Client: My target is a Bola domain-containing protein from Pezizomycotina, possibly just one domain of it: MDPRLPQTLSNLHINESTPATMASTSGELAETQRITPEVLKSKLIEKLEATHVEIDDKDGCGQMIEAIIVSPQFTKKTTLARHRLVNAALKEEIAAIHAWSPKCHTPEEWEKKKPQA

The starting design is an 81-residue minibinder: SEEEEVKKELEQLIKYMIWWIKNMKENVKEDLREMLKKNGKILKEDLEELMEEAREIMREKLKEWIKYLEEIIEKLEKINQ

Modelled complex:
């Protein structure tokens, strides 16, 4: 059964859940749409199963960003194929960044490079 | 001045573009090196595929930069009125 319940007047008592206050503030949502390193990392983990992400804001303005991204999904892919995979995952976020440069490694590649970074 | 601020904005965009292109060049060079390691030479079909991938990435970024340049041009037109 879906939440709509056969009760047509529905929500009758379920009304008590006070939905109006739950829809609290659209203004705060607008502020949380900013592109931050945390948003980028979260999406990379979610969409690419990233196991390690470093974000370096080179200019302090969020417009020149170098990222180290480690993911098993980069296995057997060229550098440019990895770049495109990242760009697809972050399409809307990257459009707001003038200079975005991902450095993409597999976990195996990253393990070999960690001490030499 | 407002005009000087727009000029600095353009100069900064050019720095972003140069940096991005330099990194893109390094990505292409890395893929070329891997092709040489794998095959002992660069196969025409692999090169064509690589260049198409590079072109697609560049096309998307160029579209975004052009929009921003148009905004800069509009600011300059208003200043010169």
């Amino acid at each position: 059964m879906d939440p709509r319940l056969p009760q047509t007047l529905s929500n009758l008592h379920i009304n008590e859940s006070t939905p109006a206050t739950m829809a609290s503030t659209s203004g705060e949502l607008a502020e949380t749409q900013r592109i931050t390193p945390e948003v980028l990392k979260s999406k990379l983990i979610e969409k690419l199963e990233a196991t390690h992400v470093e974000i370096d804001d080179k200019d302090g303005c969020g417009q020149m960003i170098e990222a180290i991204i480690v993911s098993p999904q980069f296995t057997k892919k060229t550098t440019l194929a990895r770049h495109r995979l990242v760009n697809a995952a972050l399409k809307e976020e990257i459009a707001a960044i003038h200079a975005w440069s991902p450095k993409c490694h597999t976990p195996e590649e990253w393990e070999k490079k960690k001490p030499q970074a | 001045s407002e005009e000087e601020e727009v000029k600095k904005e353009l100069e900064q965009l050019i720095k972003y573009m140069i940096w991005w292109i330099k990194n893109m060049k390094e990505n292409v060079k890395e893929d070329l090196r891997e092709m040489l390691k794998k095959n002992g030479k660069i196969l025409k079909e692999d090169l064509e595929e690589l260049m198409e991938e590079a072109r697609e990435i560049m096309r998307e970024k160029l579209k975004e930069w052009i929009k921003y340049l148009e905004e800069i041009i509009e600011k300059l037109e208003k200043i010169n009125q």

How does it sit?

Consultant: Two binder helices lie against the target. On the first, Tyr16, Trp19 and Trp20 cover target strands and the neighbouring loops, while Asp31 hydrogen-bonds to target Thr79 and Leu80. On the second, Leu50, Glu53 and Ile57 meet the target helix carrying Leu80, and Lys61 and Trp65 bond to the backbone around target His98. All structures and outcomes here are model predictions, so experiments might show something different.

Client: The starting design is our template, the best so far. Is Trp19→Asn better, worse or a tie?

Consultant: Far worse, by prediction. In the template, Trp19 spreads across target Lys58, Met64, Glu66, Ala99 and Ser101. With asparagine, the binder cannot be placed reliably. A small polar group probably cannot cover that strand surface as the broad indole ring does.

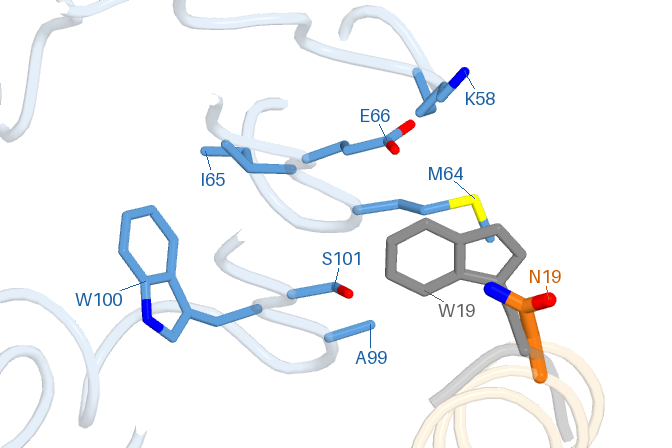
Trp19→Asn, laid onto the template's pose near target Met64, Glu66 and Ala99, with the old side chain gray, the new one orange and target residues blue. The close-ups each come from a single predicted structure, whose polar contacts are dashed; the text follows the consensus of the predictions, so the two can differ.

Client: With Ile57→Val, is the complex more or less stable?

Consultant: Much less stable in the model. Ile57, on the second helix, rests against target Leu80, His83 and Arg84. Valine, one carbon shorter, reaches only Arg84. Binder Tyr16 picks up target Ala99, but that apparently cannot make up for the looser fit.

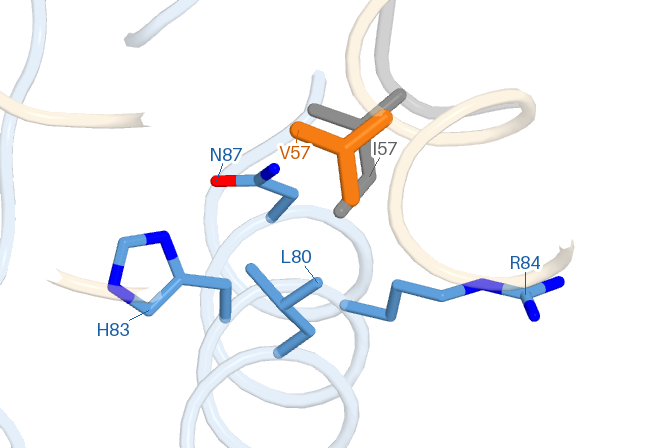
Ile57→Val beside target Leu80, His83 and Arg84.

Client: What do you anticipate from Trp19→Met?

Consultant: A large predicted decline. Of tryptophan's partners, methionine keeps only target Met64. Binder Trp20 also loses target Ala99 and Trp100, and Asn23 loses target Ser101, although Tyr68 gains a bond to the target's Ala95 backbone. Taken with asparagine, this suggests position 19 needs a broad ring, and hydrophobicity alone is insufficient.

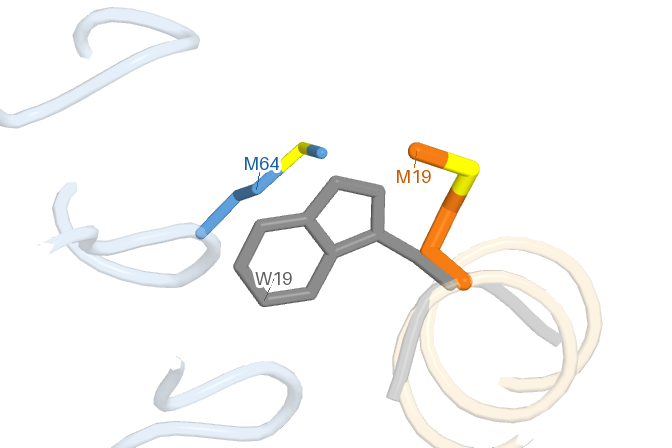
Trp19→Met near target Met64, with the old binder laid onto the new pose.

Client: How would you tag Lys61→Arg?

Consultant: Better, as computed, so it enters the template. On the second helix, lysine hydrogen-bonds to the backbone of target Ile97 and His98; arginine bonds to that of Ile94 and Ile97. Its longer reach and forked, hydrogen-donating tip may suit the carbonyls where this target helix gives way to a loop.

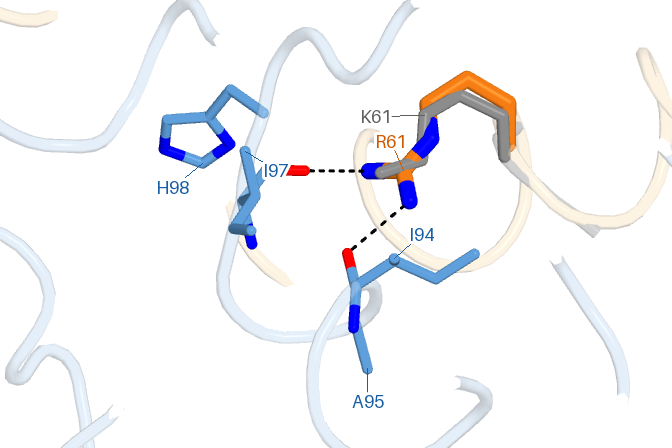
Lys61→Arg near target Ile94, Ile97 and His98, with the old binder laid onto the new pose.

Client: What does Trp65→Met do to the stability of the complex?

Consultant: It is predicted to lower it sharply. Trp65 hydrogen-bonds to the target's His98 backbone, and with methionine no dependable arrangement emerges. Methionine has neither a ring nor a side-chain donor, and either loss could matter.

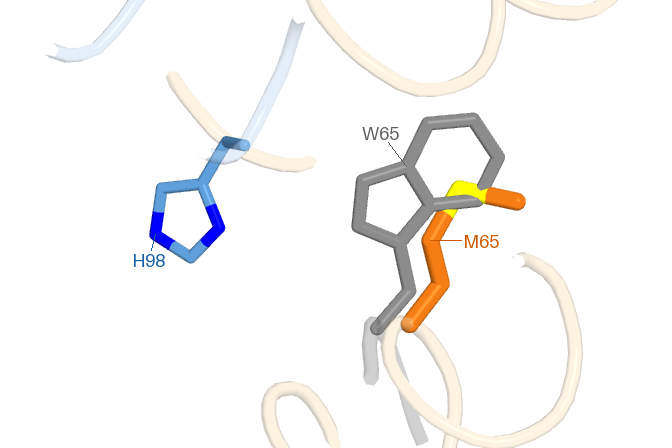
Trp65→Met near target His98, laid onto the template's pose.

Client: And what outcome for Trp65→Tyr?

Consultant: A decline is expected. Tyrosine keeps the backbone bond and also leans on target His98, while binder Tyr68 gains bonds to target Ala95 and His98. However, Arg61 loses its bond to target Ile94, and Trp20 leaves target Ala99. A ring with a donor seems to serve partway, with tryptophan's shape better suiting the surrounding contacts.

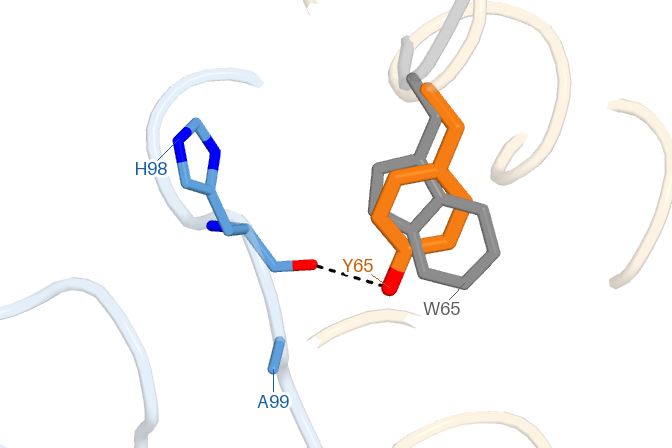
Trp65→Tyr beside target His98 and Ala99.

Client: Is Glu53→Asp better, worse or level?

Consultant: Better in the prediction, and it joins Arg61 in the template. In the previous template, Glu53 bonds to target Thr78 and touches Leu80, Ala81 and Arg84. Aspartate gives up Thr78 and Ala81 but forms a salt bridge with Arg84, and binder Arg61 now rests on target His98. The shorter chain plausibly holds its negative charge where Arg84 can pair with it.

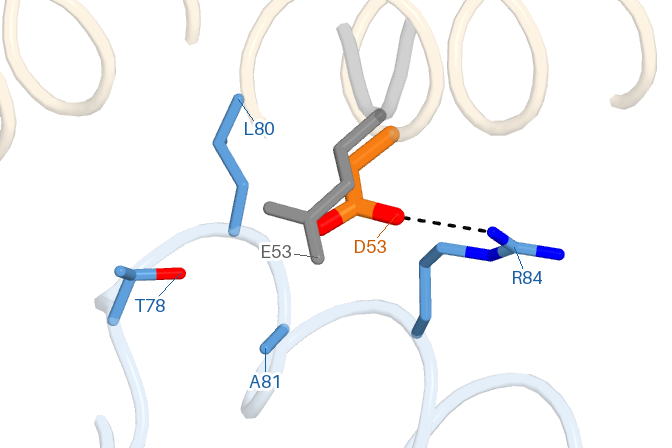
Glu53→Asp among target Thr78, Leu80, Ala81 and Arg84.

Client: Would Leu50→Val make the complex more or less stable?

Consultant: About equally stable in the model, so leucine stays. Leu50 sits against target Leu80, which valine only grazes. Binder Met24 also loses that leucine, and Arg61 its packing on target His98. These contacts appear to be dispensable.

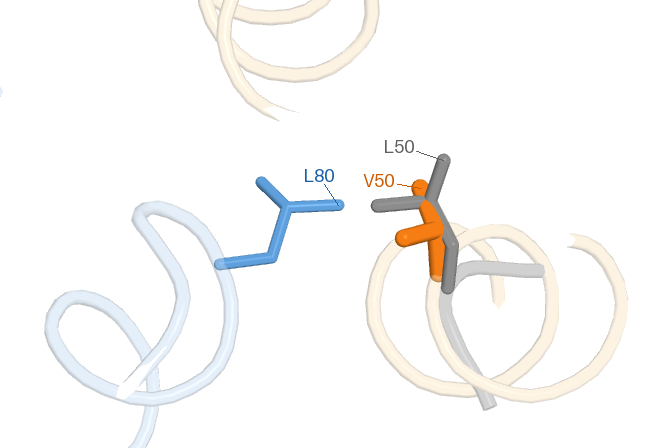
Leu50→Val near target Leu80, with the old binder laid onto the new pose.

Client: What should I expect from Asn23→Ser?

Consultant: Essentially no change in predicted binding. On the first helix, Asn23 lies against target Ser101, and serine hydrogen-bonds to it instead. Either small polar residue seems adequate, and the template keeps asparagine.

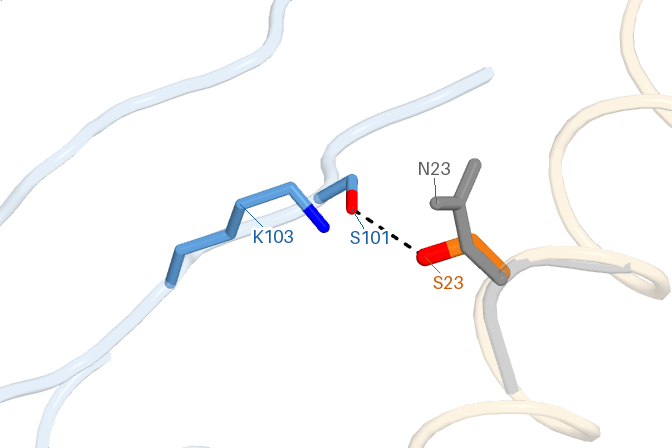
Asn23→Ser beside target Ser101 and Lys103.

Client: Which tag does Leu50→Ile get?

Consultant: A computed tie, leaving the template as it is. Like valine, isoleucine only brushes target Leu80, which again suggests that close packing from position 50 adds little.

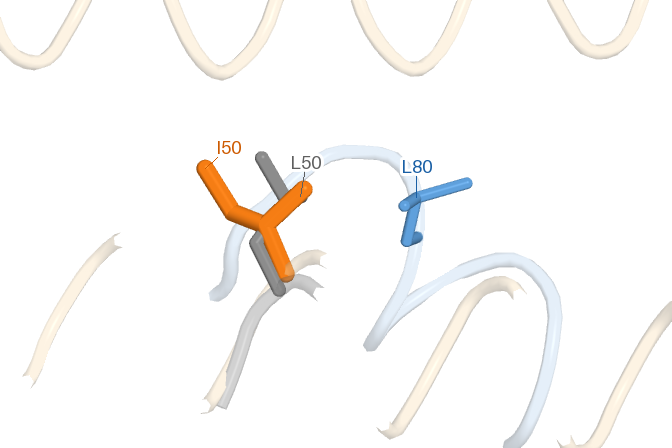
Leu50→Ile near target Leu80, with the old binder laid onto the new pose.

Client: Is the complex more or less stable with Tyr16→His?

Consultant: About equally stable by prediction, so tyrosine stays. Tyr16 hydrogen-bonds to target Asp59 and lies against it, Gln63, Met64, His98 and Ala99. Histidine keeps the Asp59 bond and adds one to His98, but no longer packs against Asp59 or Ala99. Binder Arg61 trades packing on target His98 for a backbone bond, and Tyr68 bonds to the target's Ala95 backbone. A smaller polar ring seems able to do the job.

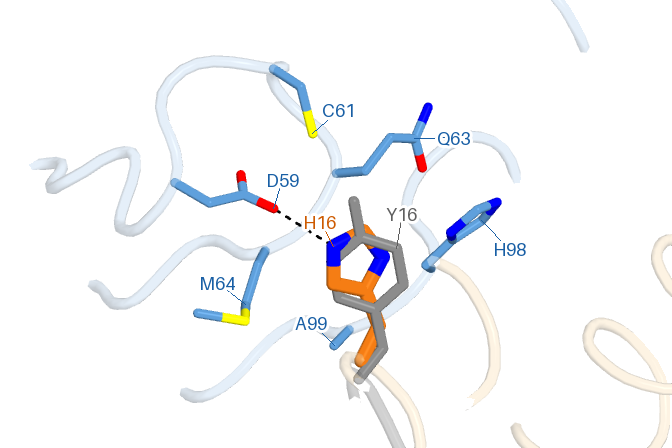
Tyr16→His among target Asp59, Gln63, Met64 and His98.

Client: What outcome do you foresee for Glu56→Met?

Consultant: Essentially no change is predicted, and it is not kept. Both side chains lie against target Arg84 from the second helix, so a negative charge here seems unnecessary.

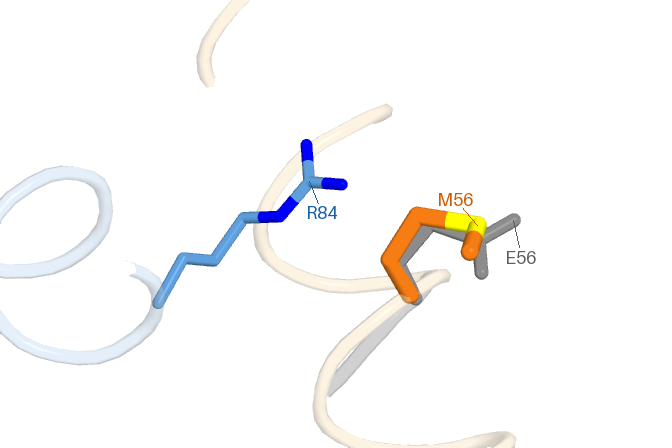
Glu56→Met near target Arg84, with the old binder laid onto the new pose.

Client: Better, worse or a tie for Met35→Leu?

Consultant: A modelled tie, so methionine remains. Met35, on the first helix, only skims target Thr78, and leucine makes no lasting contact. There is probably little to lose at this edge.

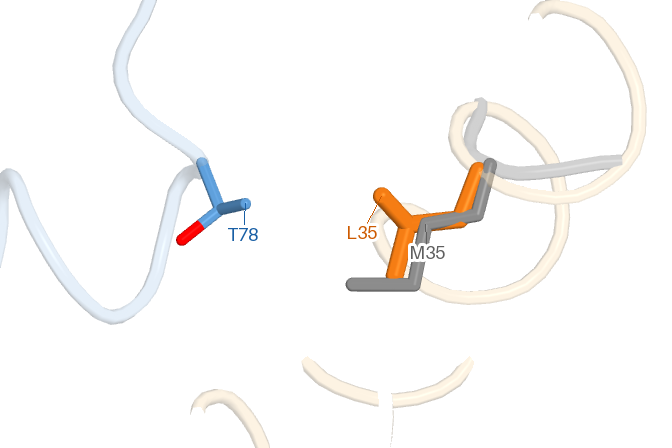
Met35→Leu near target Thr78.

Client: How stable is the complex with Tyr16→Phe?

Consultant: Less stable, according to the model. Phenylalanine keeps tyrosine's packing but lacks the hydroxyl that bonds to target Asp59, and binder Arg61 slips off target His98. Histidine loses that Arg61 packing too, yet keeps the Asp59 bond and ties, so the missing bond is the likelier cause.

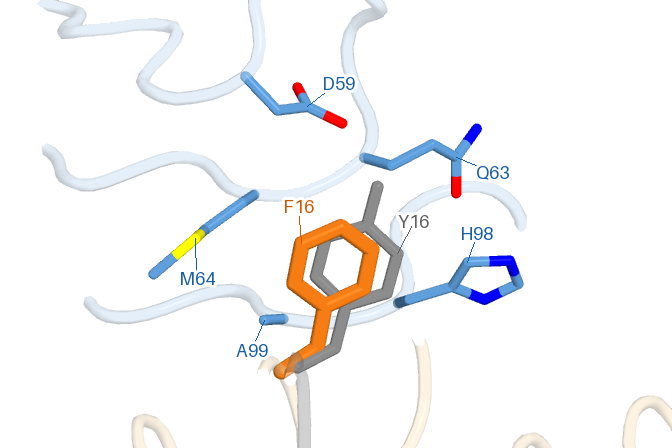
Tyr16→Phe among target Asp59, Gln63, Met64, His98 and Ala99.

Client: What do you anticipate for Ile57→Ala?

Consultant: A steep decline in predicted binding. Alanine holds none of isoleucine's contacts with target Leu80, His83 and Arg84, and binder Asp53 and Glu56 stop packing against Arg84. As with valine, the side chain looks too small to fill this spot.

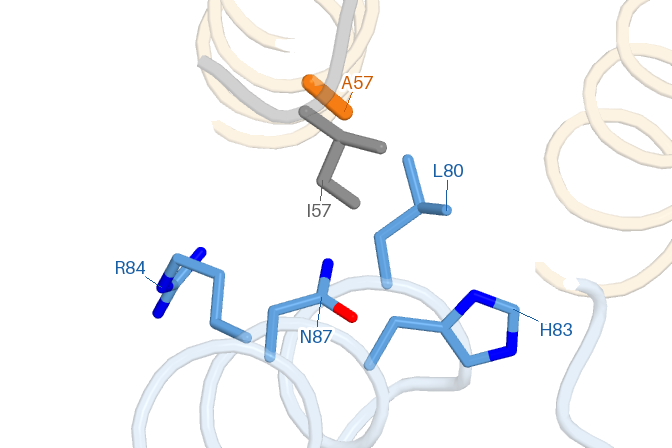
Ile57→Ala beside target Leu80, His83 and Arg84.

Client: How do you tag Asp46→Glu?

Consultant: A predicted tie, and aspartate stays. Neither residue keeps contact with the target from this part of the second helix, which likely explains the indifference.

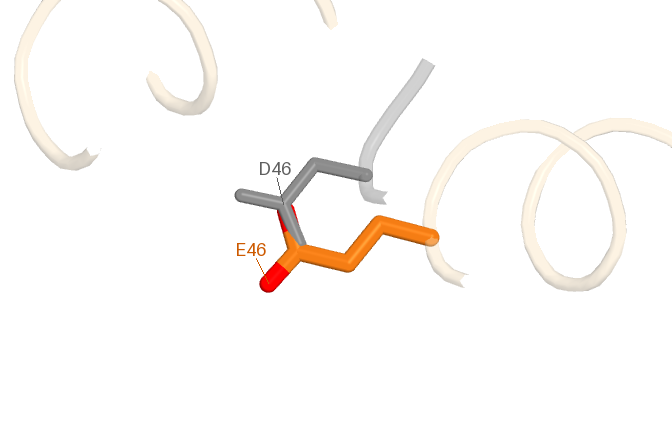
Asp46→Glu, with no target residue close enough to draw.

Client: With Glu56→Ala, is the complex more or less stable?

Consultant: About equally stable, as modelled, so glutamate stays. Even alanine still touches target Arg84. Together with methionine, it suggests that neither length nor charge matters much here.

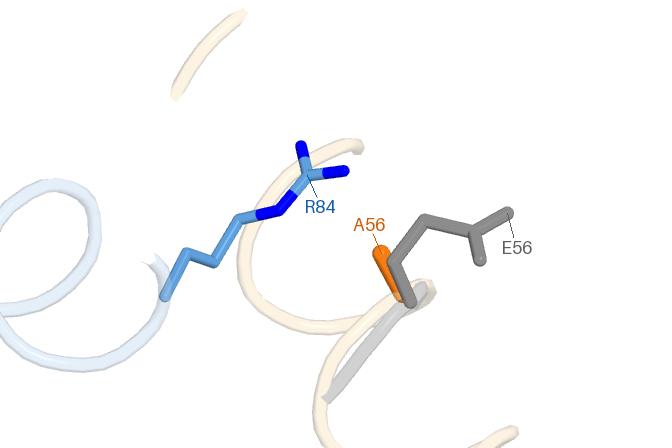
Glu56→Ala beside target Arg84.

Client: Which design comes out best overall?

Consultant: The template with Lys61→Arg + Glu53→Asp, predicted to bind far better than the start, with a confidently modelled interface: SEEEEVKKELEQLIKYMIWWIKNMKENVKEDLREMLKKNGKILKEDLEELMEDAREIMRERLKEWIKYLEEIIEKLEKINQ

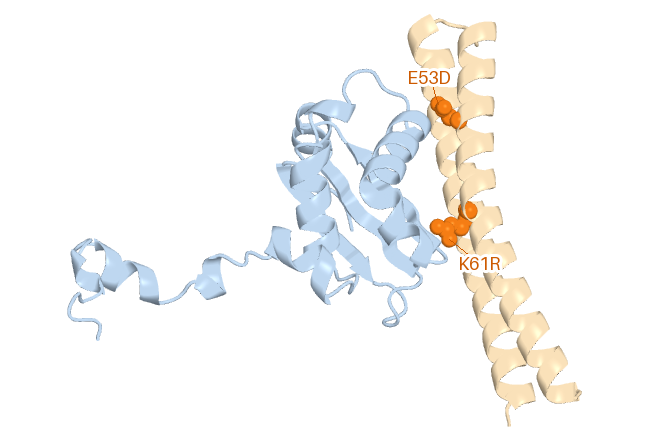
The final complex, with the target pale blue, the binder pale orange, and binder Asp53 and Arg61 as orange spheres.

Client: So what does this target want from a binder?

Consultant: The predictions favor tryptophan at binder position 19, covering the target strands, and at 65, bonding to the target's His98 backbone. They favor isoleucine at 57, filling the space by target Leu80, His83 and Arg84, and a polar ring at 16, tyrosine or histidine, that bonds to target Asp59. Arginine at 61 suits the backbone of target Ile94 and Ile97, and aspartate at 53 pairs with target Arg84.

Binder positions 23, 35, 46, 50 and 56 tolerate the changes tried, while contacts such as those of binder Trp20 and Asp31 remain untested. The predictions argue against replacing Trp19 or Trp65 with smaller side chains, shortening Ile57, or removing the hydrogen-bonding group at position 16.